Mutating a nanobody against sirohydrochlorin cobaltochelatase

The target was sirohydrochlorin cobaltochelatase from Tumebacillus.

Target sequence: MMTTGVLFVAHGSLLSAANQELFDLIEAVKARGTYALVEPAFLEGASPSLPEGLSTCVAKGADKVVVIPYFLLLGKHVTDDLPRAIAAAKERFPPVEFVQGEHLSFSERLGAAVLSRIRETGVLQWEAESAERGERHGSDGDV

Starting nanobody, numbered sequentially along the chain: QVQLVESGGGLVQPGRSLRLSCAASGYTVEISYTAWYRQAPGKQRELVASIYKDDNLYYADSVKGRFTISRDNGKNTVYLQMNSLKPEDTAVYYCNVNGLEYWGQGTQVTVSS

Computed backbone of the complex, before any changes:
Amino acid sequence: MMTTGVLFVAHGSLLSAANQELFDLIEAVKARGTYALVEPAFLEGASPSLPEGLSTCVAKGADKVVVIPYFLLLGKHVTDDLPRAIAAAKERFPPVEFVQGEHLSFSERLGAAVLSRIRETGVLQWEAESAERGERHGSDGDV
Amino acid sequence: QVQLVESGGGLVQPGRSLRLSCAASGYTVEISYTAWYRQAPGKQRELVASIYKDDNLYYADSVKGRFTISRDNGKNTVYLQMNSLKPEDTAVYYCNVNGLEYWGQGTQVTVSS
Repeated sequence: MMTTGVLFVAHGSLLSAANQELFDLIEAVKARGTYALVEPAFLEGASPSLPEGLSTCVAKGADKVVVIPYFLLLGKHVTDDLPRAIAAAKERFPPVEFVQGEHLSFSERLGAAVLSRIRETGVLQWEAESAERGERHGSDGDV
Repeated sequence: QVQLVESGGGLVQPGRSLRLSCAASGYTVEISYTAWYRQAPGKQRELVASIYKDDNLYYADSVKGRFTISRDNGKNTVYLQMNSLKPEDTAVYYCNVNGLEYWGQGTQVTVSS
């Protein structure tokens, strides 16, 4: 059976709480049950490093590793650093397939998340009043 | 916690054979990626052969047809059978697992012309 590993790559921070956000994402992705192998990596400032994350995927039996840049915007890491690391990984692990996915650019779902953050500030008071008078957004939503 | 021991190197004449062994603990060779590298003095370490799960094999062009990598899951050991050895095969040979940045002393192979 072919095993696909997903490697989420973040920049990394000296602030451990920032790095915890990636670990929380990974646990949420694992909880959906679609991917059995989901691992983190950081470009700097935290462990595991990108080479360590790639090696971990191989150690856990990946036949294919999908590298997902956990960045909202296009930049040198997406266009330059990750492609170089992936080329090196292909030379190091010839039997394993490595592909780079796209970074997190705009999508309808990202837009909805941004709007939720705006609503949480209360600046859209009309929306909060509409939710109180009628059906709540979603079955579990509270305002 | 991964430990590996390379053995089987030595001094041999051209055309002869050697068998290298990589005995491992802390991982299971059946499901792991195990690779043999070699490094001659003044040169970069190069990948020679590797074996992954489901007998997915790789050989460098310079050794195809002469070297065979294999494993014994019962002994948790990976082997490199080196036939028709040439002076160019002279190097320290290293076993590596799953791409870890861990390199032991290796085992010296010397092929005298």

All structures and effects on binding described here came from computational prediction, and none was measured in a laboratory.

1. The first round changed binder Ser50 to Met, Tyr52 to His and Leu100 to Ile. Tyr52 had hydrogen-bonded to the backbone of target Val58 and Ala62 and lain against both, as well as Pro95 and Val96; the other two only grazed the target. These mutations likely made the nanobody a far looser binder than the starting design, which remained the incumbent. No reliable complex emerged, perhaps because histidine could not reproduce tyrosine's reach.

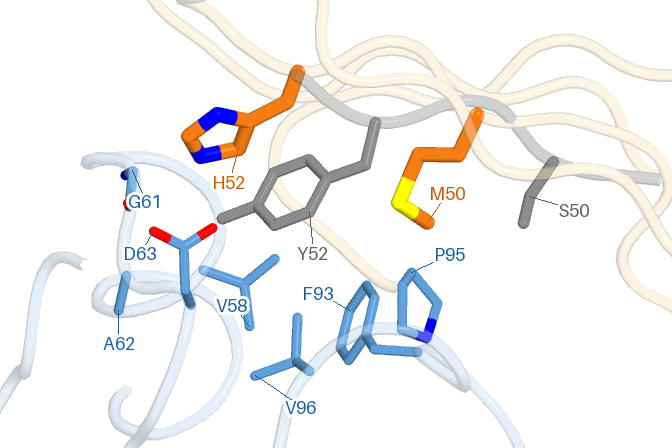
Tyr52 to His and Ser50 to Met (old side chains gray, new orange), with target Val58, Ala62 and Pro95 in blue. Throughout, dashed lines are the polar contacts of just the one model drawn; the text follows the consensus of the predictions, so the two can differ.

2. Binder Tyr52 went to Ile, Lys53 to Tyr and Tyr58 to Leu. Alongside Tyr52's contacts, Lys53 had bonded to target Gly61 and formed a salt bridge with Asp63, while binder Tyr58 rested on target Pro94. Following these mutations, predicted binding was greatly reduced. The variant could not be placed with confidence, plausibly because two rings and a charge left CDR2 together.

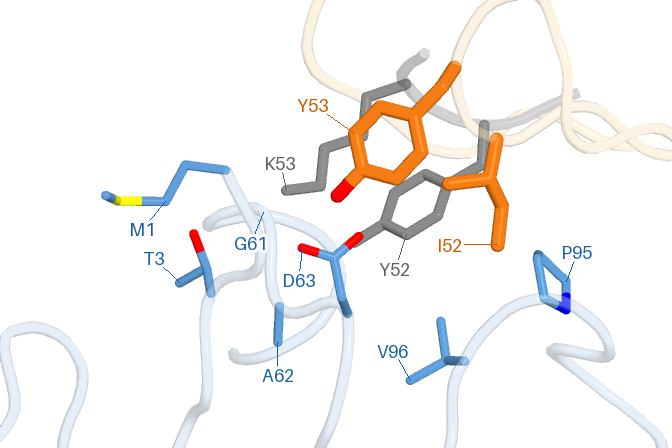
Tyr52 to Ile and Lys53 to Tyr, overlaid on the earlier pose, near target Gly61, Asp63 and Pro95.

3. Binder Tyr58 to His and Asn98 to Ser replaced residues that had touched target Pro94 and Ala59, respectively. On this prediction, the pair would make binding much weaker. Without a dependable structure, the contacts offered no explanation.

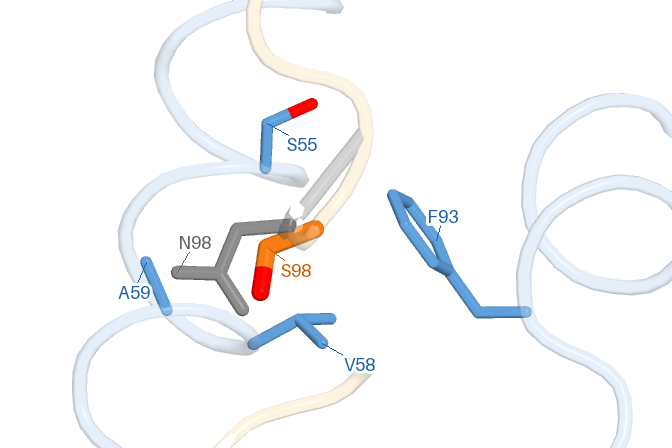
Asn98 to Ser, with target Ser55, Val58, Ala59 and Phe93.

4. Binder Tyr52 to Thr and Tyr58 to His altered the ring bonded to the target's backbone and the ring on target Pro94. The pair likely made a tighter binder, which became the incumbent. The nanobody shifted: its Thr52 hydrogen-bonded to target Asp63 and touched Pro95, and its His58 covered both prolines. Binder Tyr33 moved its backbone bond from target Arg92 to Pro94, binder Ser32 gained one to target Ala59, and binder Lys53 lost its bond to target Gly61. Since His58 had also appeared in round 3, the smaller Thr52 may have allowed this reseating, though it was never tested alone.

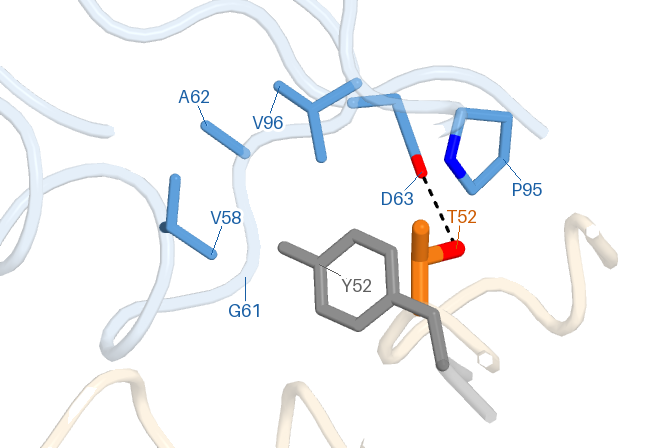
Tyr52 to Thr, with target Val58, Ala62, Asp63 and Pro95.

5. Next came binder Ile31 to Asn and Gly99 to Ala. Ile31 had made no lasting contact, whereas the backbone of Gly99 hydrogen-bonded to target Arg92. Following these mutations, computed binding was sharply reduced. No trustworthy pose was found, and the old contacts did not account for so large a loss.

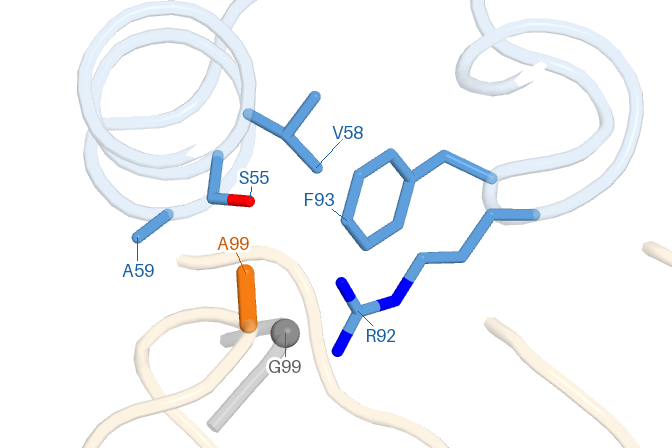
Gly99 to Ala, with target Ser55, Arg92 and Phe93.

6. Binder Ile31 to Asn was combined with Asp54 to Gly and Glu101 to Asp. Asp54 had hydrogen-bonded to target Thr3 and pressed against Met1 and the like-charged Asp63; binder Glu101 had brushed target Arg92. On this prediction, the set would make binding weaker. In the binder, Asn31 and Gly54 made only glancing contact, Asp101 had no steady partner, and Ser32 lost its bond to target Ala59. The missing bonds probably outweighed any relief of charge repulsion.

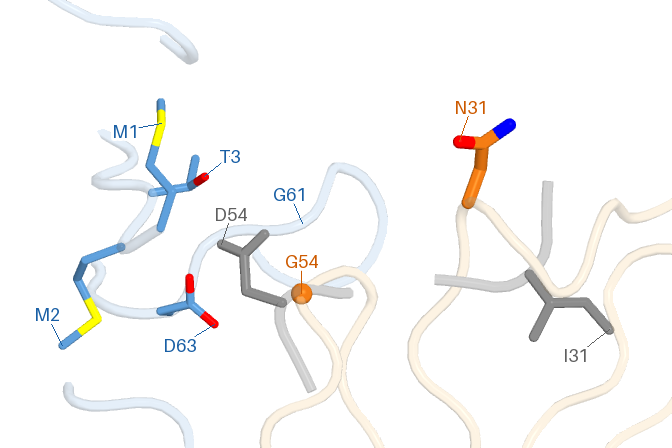
Asp54 to Gly and Ile31 to Asn, with target Met1, Thr3 and Asp63.

7. Binder Ile31 to Asn and Asp54 to Gly returned with Gly99 to Ala, at the residue bonded to target Arg92. Together they likely made a looser binder than the incumbent. The Gly54 backbone bonded to target Asp63 and binder Glu101 gained a salt bridge to target Arg92, but binder positions 32 and 99 lost their hydrogen bonds, a possible cause. Adding Gly54 had softened the loss seen in round 5, suggesting that these mutations depended on their context.

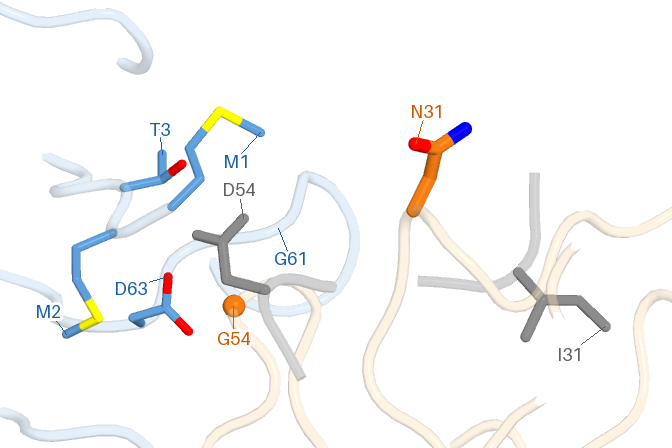
Asp54 to Gly and Ile31 to Asn, with target Met1, Gly61 and Asp63.

8. This round changed binder Thr52 to Ala and His58 to Asn. The threonine had bonded to target Asp63, and the histidine had lain across Pro94 and Pro95. Afterward, modelled binding was greatly reduced. No convincing complex formed, perhaps because a hydroxyl and a flat surface for the prolines were removed at once.

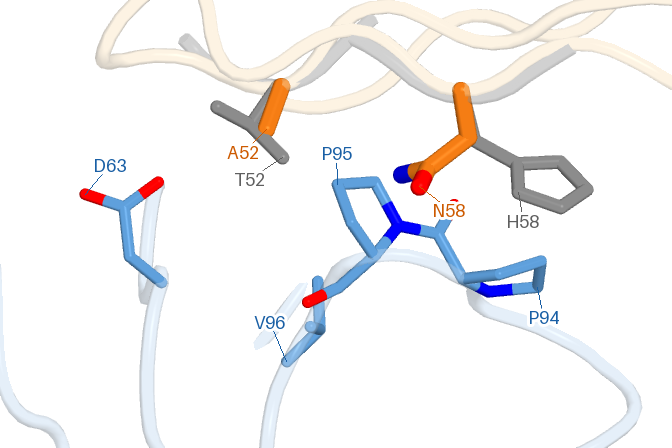
His58 to Asn and Thr52 to Ala, overlaid on the earlier pose, near target Asp63, Pro94 and Pro95.

9. Binder Thr52 went to Trp, Asp54 to Tyr and Gly99 to Trp. The old residues had hydrogen-bonded to target Asp63, Thr3 and Arg92, respectively. On this prediction, binding would be far weaker. The nanobody had no reliable placement, and three bulky rings may have been more than these close contacts could accommodate.

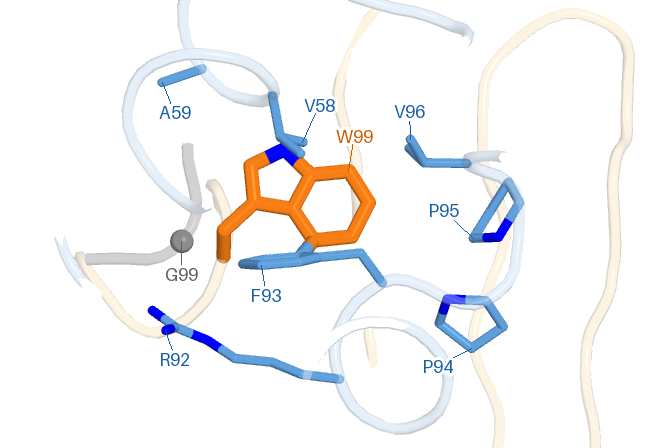
Gly99 to Trp, with target Val58, Arg92 and Phe93.

10. The binder mutations were Ser32 to Gly, Tyr33 to Arg and Ser50 to Thr. The serines had bonded to the target backbone at Ala59 and Pro94. Tyr33 had also bonded to target Pro94, with its ring among Val58, Phe93 and Val96. The result was likely a much looser binder. Its pose was uncertain; a flexible, charged arginine would plausibly suit that hydrophobic patch poorly.

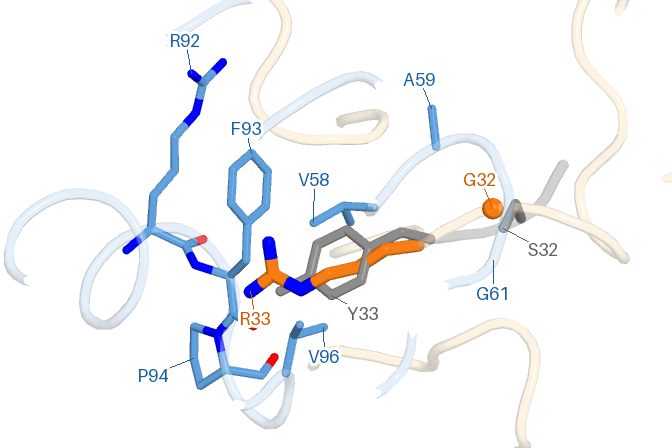
Tyr33 to Arg and Ser32 to Gly, overlaid on the earlier pose, near target Val58, Ala59 and Phe93.

11. Binder Leu57 went to Thr, Gly99 to Ala and Leu100 to Gln. The leucines had only skimmed target Pro95 and Arg92, while the glycine backbone bonded to Arg92. Following these mutations, predicted binding was enhanced, and the variant became the incumbent. Ala99 kept that bond and now nestled against target Ser55 and Phe93; binder Thr57 and Gln100 remained peripheral. The added methyl may have filled a small gap, but Ala99 had also featured in rounds 5 and 7, both with Asn31, so any benefit seemed to depend on its companions.

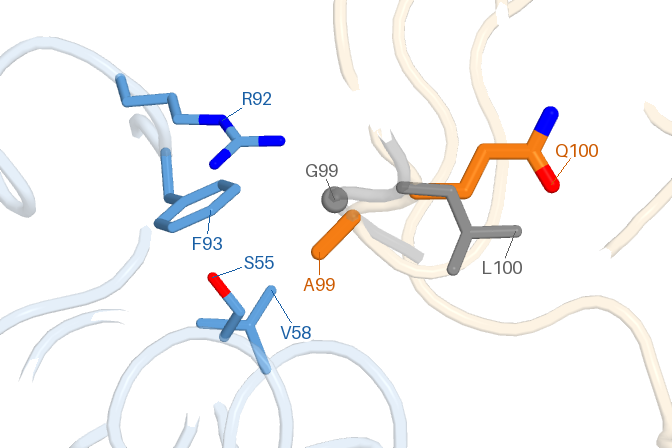
Gly99 to Ala and Leu100 to Gln, with target Ser55, Arg92 and Phe93.

12. Binder Ser32 went to Asn, Asp54 to Ser and His58 to Tyr. The old residues had, respectively, bonded to target Ala59, sat beside Asp63 while bonding to Thr3, and covered the two prolines. On this prediction, the set would make binding stronger, and it was carried forward. Asn32 kept the Ala59 bond and reached target Lys60 and Gly61, Ser54 hydrogen-bonded to target Asp63, and Tyr58 still covered both prolines. Binder Asn56 traded its bond to target Asp63 for contact with Pro95. Replacing a repelling carboxylate with a hydrogen-bond donor probably helped, although no mutation was isolated.

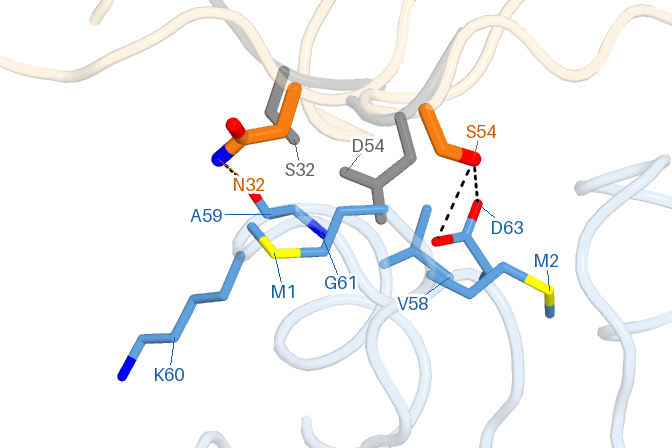
Asp54 to Ser and Ser32 to Asn, with target Ala59, Lys60, Gly61 and Asp63.

13. Binder Tyr33 to Asn and Ser54 to Thr replaced the ring on the target's hydrophobic patch and a hydroxyl bonded to target Asp63. The pair likely made a far looser binder than the incumbent. No dependable structure emerged. Threonine retains a hydroxyl, so the lost ring was the likelier cause, consistent with round 10.

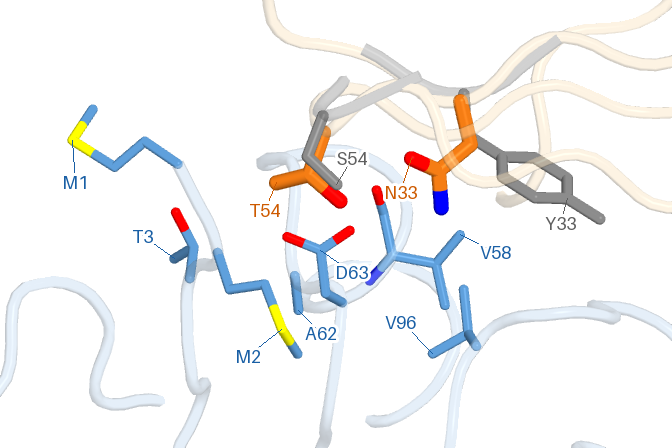
Tyr33 to Asn and Ser54 to Thr, overlaid on the earlier pose, near target Val58, Asp63 and Val96.

14. Binder Ser50 went to Tyr and Tyr58 to Trp. The serine had bonded to the backbone of target Pro94, and the tyrosine had rested on Pro94 and Pro95. Following these mutations, expected binding was greatly reduced. The pose was unresolved, possibly because two enlarged side chains crowded the same proline loop.

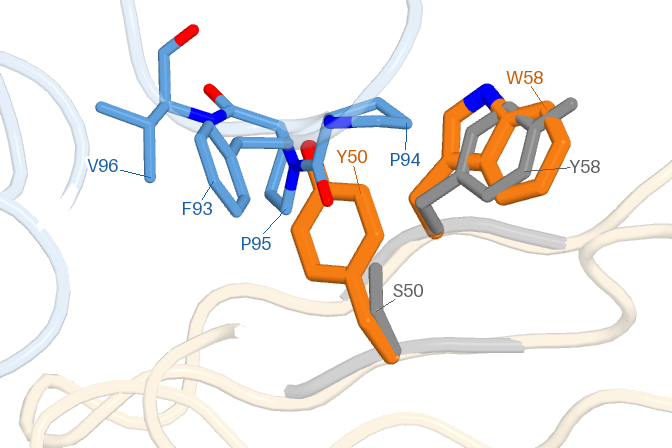
Ser50 to Tyr and Tyr58 to Trp, overlaid on the earlier pose, near target Pro94 and Pro95.

15. Binder Ser50 to Asn and Tyr58 to Ser changed the same two partners of the target's prolines. On this prediction, binding would be much weaker. Both new residues touched target Pro94 and Pro95, but the hydrogen bond from binder position 50 was gone, and binder Asn56 lost its Pro95 contact. Touching the same residues apparently could not replace a well-placed hydroxyl and a broad ring.

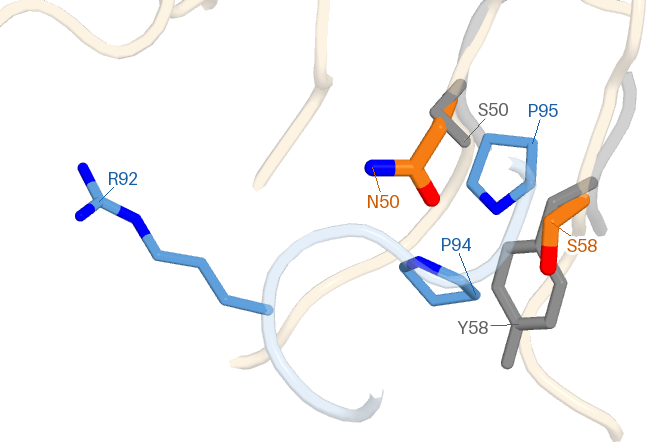
Tyr58 to Ser and Ser50 to Asn, with target Arg92, Pro94 and Pro95.

16. Binder Thr52 went to Asn, Tyr58 to Val and Asn98 to Asp. Between them, the old residues had engaged target Asp63, both prolines and Ala59. These mutations likely made a much looser binder. No credible pose was available to explain why, though losing the ring or placing a charge against target Ala59 could have contributed.

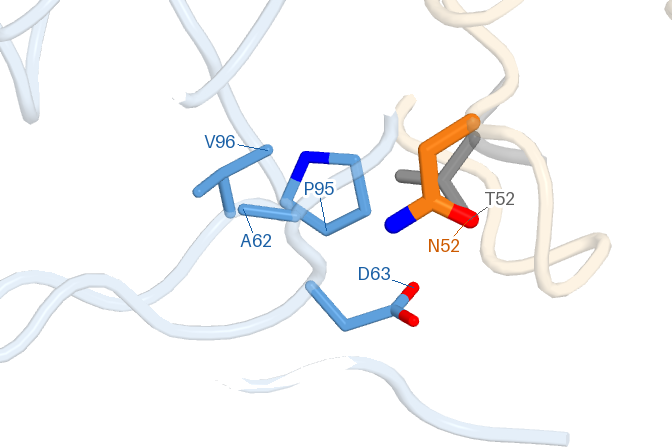
Thr52 to Asn, overlaid on the earlier pose, near target Ala62, Asp63 and Pro95.

The best design overall came from round 12 and was predicted to bind far better than the start. It carried Ser32 to Asn, Tyr52 to Thr, Asp54 to Ser, Leu57 to Thr, Gly99 to Ala and Leu100 to Gln, with position 58 back at tyrosine.

Final sequence: QVQLVESGGGLVQPGRSLRLSCAASGYTVEINYTAWYRQAPGKQRELVASITKSDNTYYADSVKGRFTISRDNGKNTVYLQMNSLKPEDTAVYYCNVNAQEYWGQGTQVTVSS

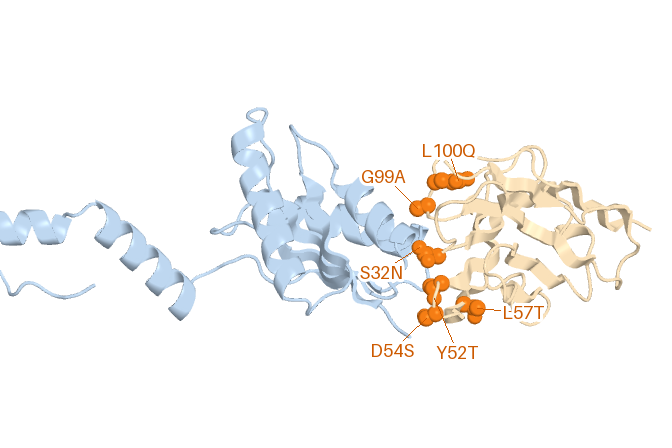
The final complex, with the target pale blue, the binder pale orange and side chains that differ from the start as orange spheres.

The predictions favored a binder with two well-placed rings: Tyr33 against target Val58, Phe93 and Val96, and tyrosine or histidine at position 58 over target Pro94 and Pro95. They also favored small hydroxyl side chains in CDR2, with Ser50 bonding to the backbone of target Pro94, and Thr52 and Ser54 to target Asp63. Around these, binder Asn32 and Asn98 met target Ala59, while a compact Ala99 touched target Phe93 and kept its backbone bond to Arg92.

The predictions disfavored variants that removed the ring at binder position 33 or 58, replaced Ser50, or introduced tryptophan at 52, 58 or 99. Every variant with Asn31 also fell behind, for unclear reasons, and a negative charge beside target Asp63 seemed better exchanged for serine than for glycine. Because the mutations came in groups, these preferences remained inferences about combinations.